Mutating a nanobody against a Clostridiaceae ASCH domain protein

An arginine stands out at this site, a long, charged side chain on a strand it shares with valines and a phenylalanine. The target is an ASCH domain-containing protein from a Clostridiaceae bacterium, and the binder is a nanobody.

Target sequence: MIFDIKRWKQWRKSKPSEKETSKVYNSLKENPVLLSRLNGRQVKYVSLRKGMESSETIIGKDGVINVIDDTEIVILCNTKVVFRHRLDRLKADELMSLAGVNLRYKDEVTGEDMTVIAYYKYYRQ

Starting nanobody: QVQLVESGGGLVQAGGSLRLSCAASGSTIIRKIMGWYRQAPGKQRELVAAILSETLKIYADSVKGRFTISRDNAKNTVYLQMNSLKPGDTAVYYCNLKQYYGVNVAEYWGQGTQVTVSS

Predicted starting complex, target first:
């Protein structure tokens, strides 16, 4: 199952008349509106999905998203860092339900596509 | 090869102060998570303080307001200023370096420095 290809096809199919209002960013670094909404955001849990796998593994609970120096994002769960990545090599998009955010990157060691999903504690921050 | 060398431990009376230093070699501390942990006899090693950035520091509840973590990137060194020391702070203190990429972490430890607080 190829998530990115199906997502591109879904975007064209479901919202052709609204694509001018939907912005596609090369990285989260280039999306200051989303960065502002993410910084300090409380999350109920964080999961990891590797490559094209359909299953998610919970990697943290009761966390906070932190944006550091406009260069990195860090997710802290009970004093533990569960995710840290540079913004300029990280793609982000909110879930269609708006209940969380996908954080997408390529693993530097394996080359595998990785998705970290942070689920918001509150529906409307 | 990453090496962390702690110094500054010793014997001090309750209410006193110590400053621990951790010099890193084989890796820059820039963009790393540097931390201090401690382990008393018969207890598990516990987080004391960590510095993720100049604006994001973590402290154990038992040391908040008394201990301060800081770093000097030019000297590749992290510090723990310990004030108002109590006998319960007696432990071996370990420096820790964590290097993250995404969800993966490489972790390195120093050999530790003894801190003893007498009443």

Numbering is sequential along each chain, not by an antibody scheme. All structures and mutation effects were inferred by computation, and none was measured.

That arginine is target R84. Initially, CDR1 lay against target V81 and R84, CDR2 covered N66, I68, L76, T79 and V81, and CDR3 reached from V81 and R84 to L48, Y105, D107 and E108. Each variant was compared with its parent, the best design so far. Mutations always refer to the nanobody.

1. Y100F and N104Y, in CDR3, increased the predicted affinity. F100 gave up a hydrogen bond to the backbone of target V81 but still lay against V81 and R84. Y104 traded a hydrogen bond with target D107 for packing against M1, F3, D107 and M114. The extra buried surface may have outweighed the lost bonds. This variant became the parent.

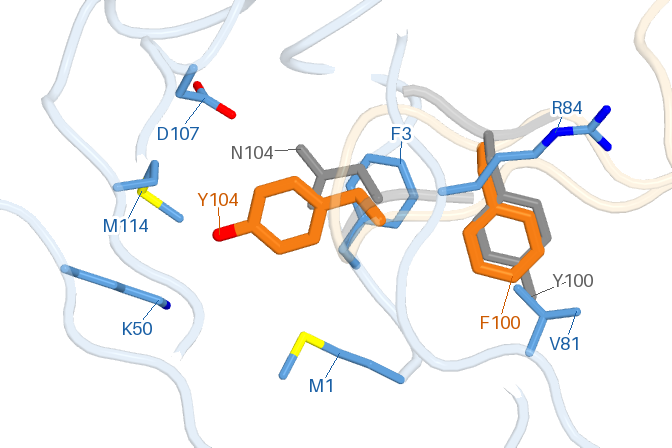
Y100F and N104Y near target M1, F3, V81, R84, D107 and M114, with the old binder overlaid on the new pose (old side chains gray, new orange, target blue). Each close-up shows one of several predicted models, with close polar atoms joined by dashes; the description keeps to bonds found in a majority of the models.

2. With I58F and V105G, the modelled interface was less stable. In CDR2, I58 had met target L76 and T79, whereas F58 met only L76. G105, in CDR3, lost light contact with target M1 and F3. Either loss could have mattered, and a new salt bridge from binder R31 to target E72 did not compensate.

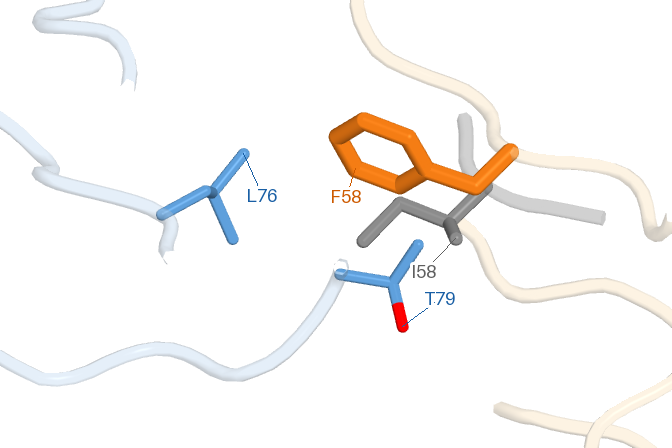
I58F beside target L76 and T79.

3. K32L and I33M, in CDR1, left the complex's predicted stability about unchanged. L32 made a backbone hydrogen bond to target R84, while M33 kept target V81 but lost R84. Gain and loss may have cancelled, and the parent stayed.

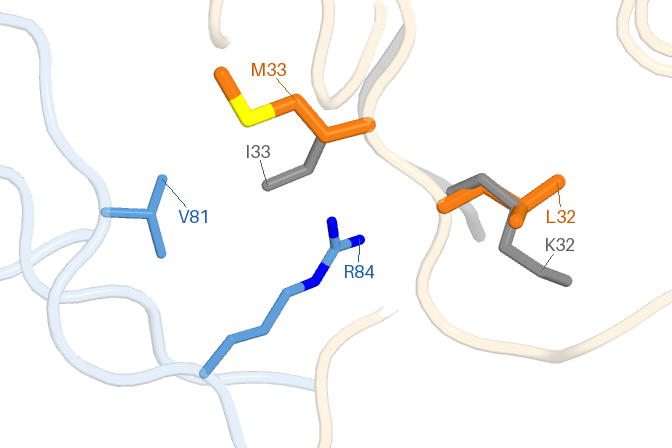
K32L and I33M beside target V81 and R84.

4. The S53V and Y104V variant was predicted to bind about equally well. V53, in CDR2, met target I68 as serine had. V104 lost all the tyrosine's steady contacts, so that ring was apparently dispensable here, perhaps because binder L52 and F100 gained packing against target valines.

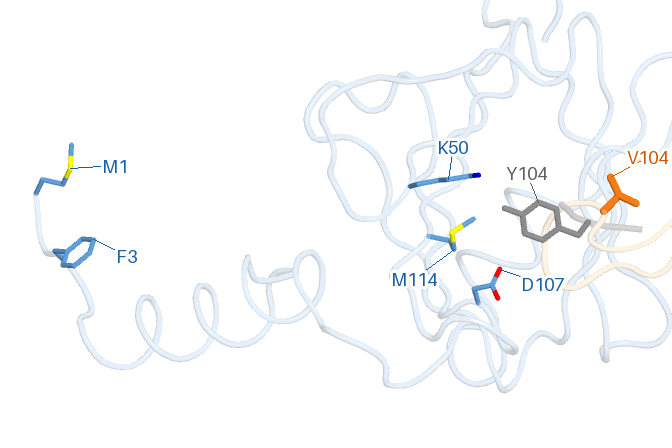
Y104V near target M1, F3, D107 and M114.

5. With Y101I and V103M, in CDR3, the computed interaction was far weaker than the parent's. Position 101 moved from target W8 to V109. V103 had rested against target M1 and L48, but M103 only brushed L48 and its surroundings. Binder G102 also lost its backbone hydrogen bond with target R84, suggesting that the longer side chain unseated the loop.

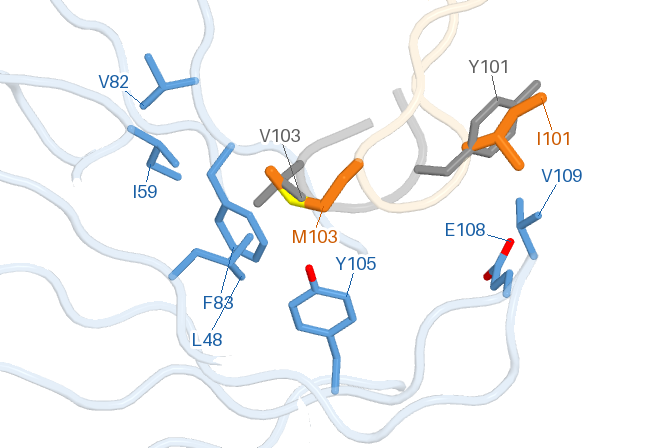
Y101I and V103M among target L48, I59, Y105 and V109.

6. R31K and K32F, in CDR1, sharply decreased the predicted affinity. Both original residues had grazed target R84. F32 still did, and K31 added a backbone hydrogen bond to it, so the contacts did not explain the drop.

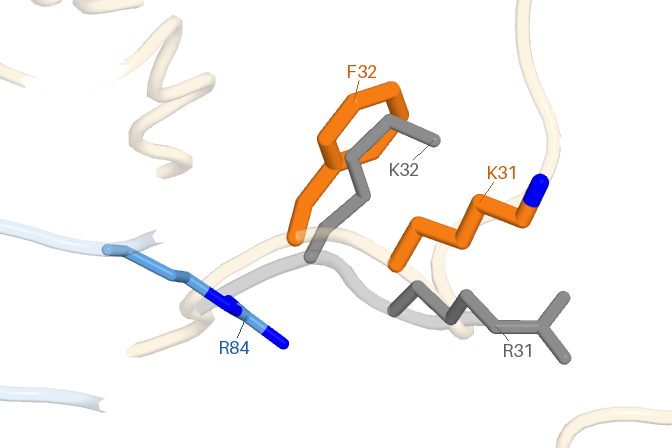
R31K and K32F beside target R84.

7. After L56Y and G102W, the modelled interface was far less stable. L56, in CDR2, had covered target N66, I68 and L76, and G102 had paired with the backbone of target R84. The variant could not be placed reliably, so crowding by either ring is only a guess.

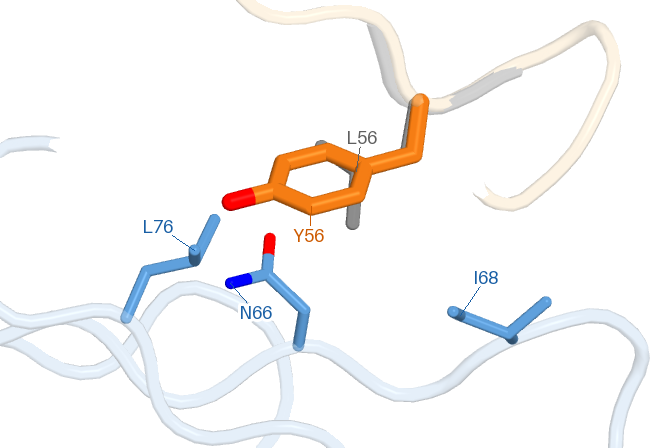
L56Y near target N66, I68 and L76, with the variant overlaid on the earlier pose.

8. R31Y and Y104F destabilized the predicted complex. Y31 only skimmed target E72 and R84, while F104 kept target D107 and M114 but lost M1 and F3. Since variant 4 tolerated a greater loss at 104, removing the arginine's charge near E72 is a possible, unproven cause.

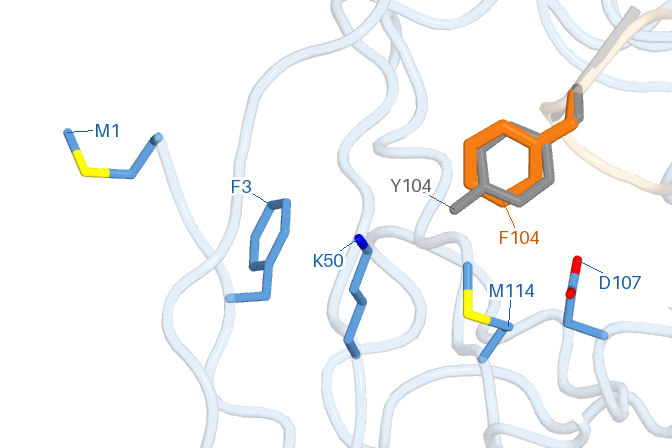
Y104F near target M1, F3, D107 and M114.

9. The G102L and A106M variant was predicted to bind far worse. In the parent's CDR3, G102 bonded to target R84 and A106 touched target I5. No dependable pose emerged. A leucine could plausibly obstruct the close approach that backbone pairing needs.

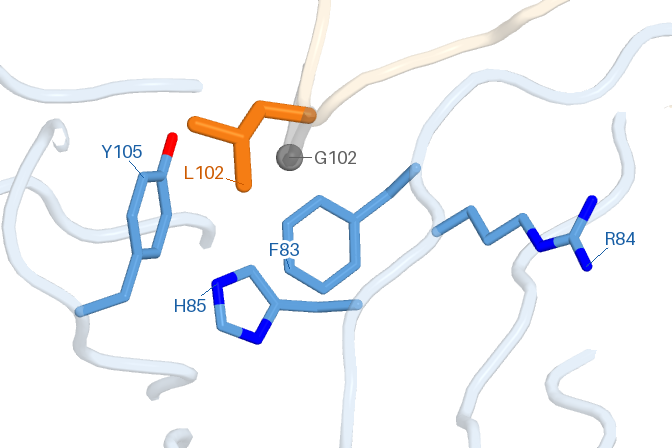
G102L near target F83, R84, H85 and Y105.

10. With I33T and Q99D, the computed interaction gained strength. T33 replaced hydrophobic packing against target V81 and R84 with a hydrogen bond to R84. In CDR3, Q99 had lacked a steady partner, but D99 formed a salt bridge with target R12. Both suited an arginine's preference for oxygen partners, and binder L52 also gained packing against target V74 and V81. This became the parent.

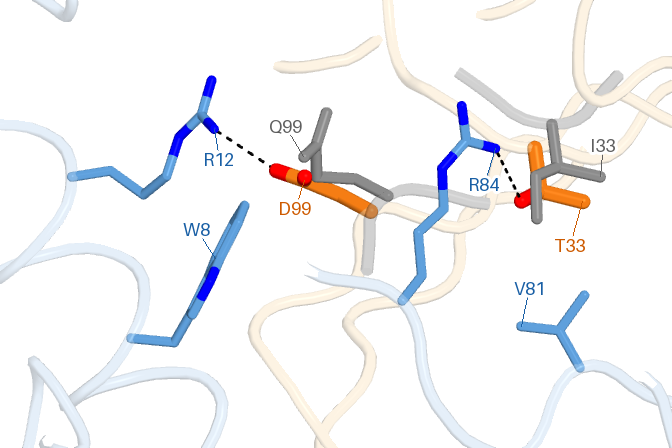
I33T and Q99D with target R12, V81 and R84.

11. K32Y and V103M greatly decreased the predicted affinity. Y32 removed a positive charge near target R12 but lost the backbone hydrogen bond to R84. M103 touched target L48 and M114 without the valine's backbone bond to target Y105. As in variant 5, methionine here coincided with binder G102 losing its bond to R84.

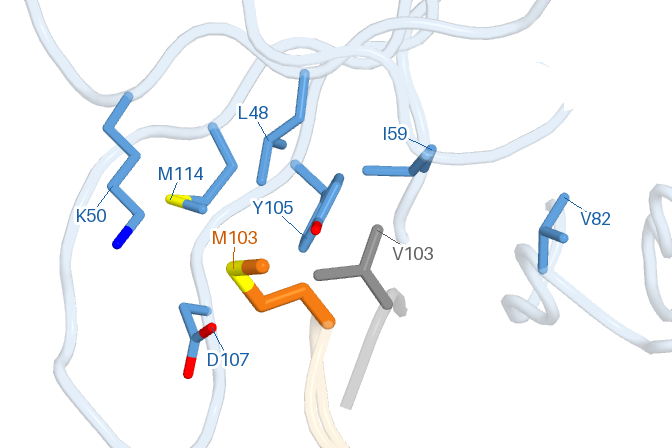
V103M among target L48, Y105 and M114.

12. The modelled interface after F100V and G102S was less stable. V100 still met target V81 and R84, and S102 kept the backbone bond while touching target Y105. However, binder V103 left target L48, and binder L52 lost V74 and its bond to R84, suggesting a poorer fit nearby.

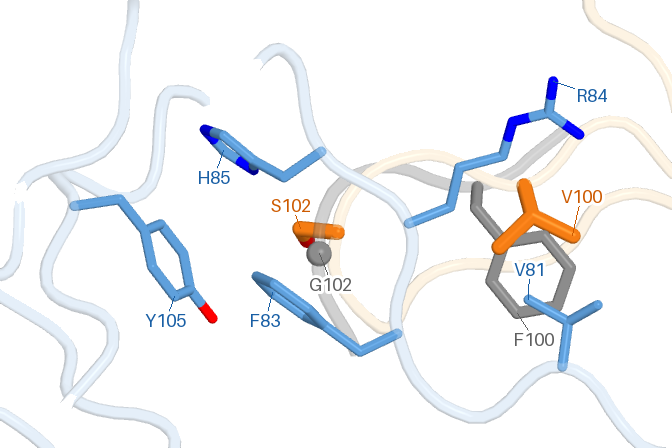
F100V and G102S near target V81, R84 and Y105.

13. L56G and D99N destabilized the predicted complex. G56 abandoned target N66, I68 and L76, and uncharged N99 lost the salt bridge to target R12. Either could account for the decline.

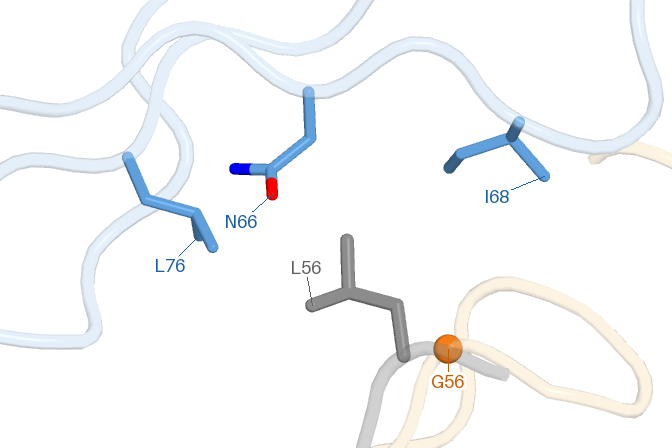
L56G beside target N66, I68 and L76.

14. The V105S and A106Y variant, altered in CDR3, was predicted to bind better. S105 lost the valine's faint contact with target I2, and position 106 went from packing against target W8 to grazing V109. These contacts offered no clear reason for the gain. Both mutations were carried forward.

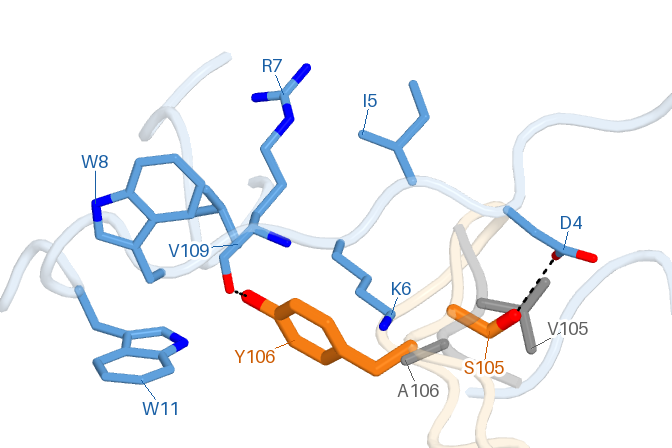
V105S and A106Y near target I5, W8 and V109.

15. With Y101N and G102L, the computed interaction lost much of its strength. Y101 had spanned target D107, E108 and V109, whereas N101 only brushed E108. L102 lost the bond to target R84, the pose shifted, and binder V103 left target L48 and Y105. Bulk at 102 again looked suspect.

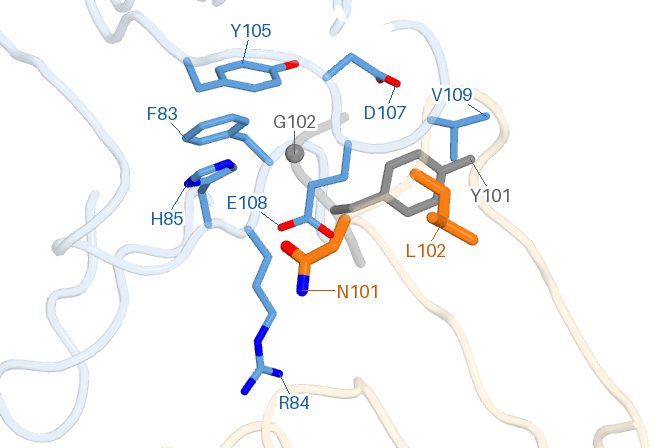
Y101N and G102L near target R84, D107, E108 and V109.

16. L56V and Y101F did not appreciably alter the predicted affinity. V56 kept only target I68, and F101 kept target D107 and V109 but not E108. A smaller aliphatic side chain and a ring without its hydroxyl seemed sufficient, and the parent stayed.

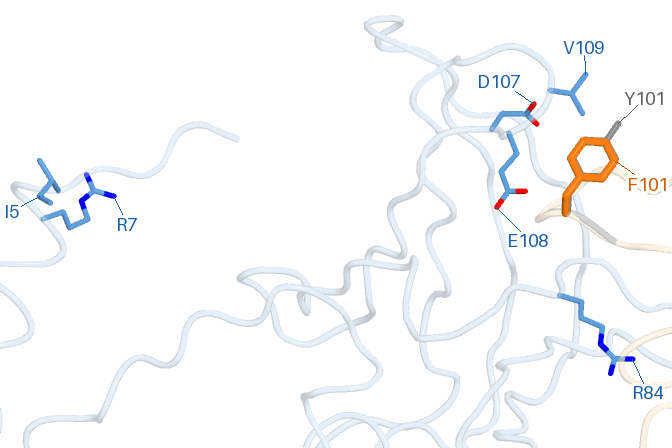
Y101F beside target D107, E108 and V109.

17. After G102S and V103L, the modelled interface was far less stable. The pose shifted, and S102 bonded to target D107 instead of R84. L103 swapped target L48 and Y105 for K50 and D107. Serine had preserved the R84 bond in variant 12, so the larger residue at 103 may have helped displace the loop.

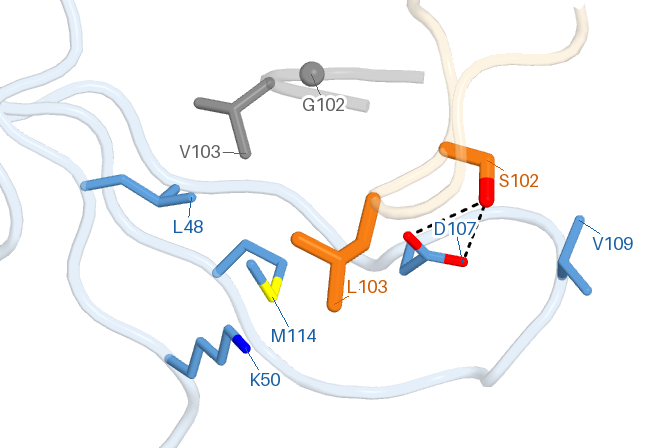
G102S and V103L near target L48, K50, D107 and V109, with the old binder overlaid on the new pose.

The best design was variant 14, carrying I33T, Q99D, Y100F, N104Y, V105S and A106Y. It had a confidently modelled interface and was predicted to bind far better than the start.

Final nanobody: QVQLVESGGGLVQAGGSLRLSCAASGSTIIRKTMGWYRQAPGKQRELVAAILSETLKIYADSVKGRFTISRDNAKNTVYLQMNSLKPGDTAVYYCNLKDFYGVYSYEYWGQGTQVTVSS

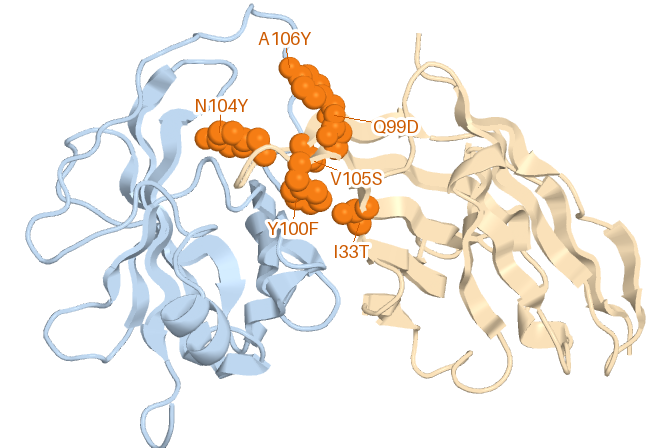
The final complex, with the target pale blue, the binder pale orange and side chains that differ from the start as orange spheres.

Mutations always came in pairs, so individual preferences remain inferences. The predictions favor a binder organized around target R84, with backbone hydrogen bonds from binder K32, L52 and G102 and a small polar partner such as T33. They favor glycine at binder 102 and a compact valine at 103, against target L48 and Y105. Every variant that enlarged either position fared worse.

Around that core, they favor aliphatic side chains at binder 52, 56 and 58 for the patch around target I68, V74, L76 and V81, and aromatic rings at 100, against V81 and R84, and at 101, against D107 and V109. Binder 104 was more forgiving, and an acid at 99 may help, although its salt bridge was not among the final contacts. The changes to avoid are aromatics at binder 32, removal of the side chain at 56 and, above all, anything that pulls the CDR3 backbone away from target R84.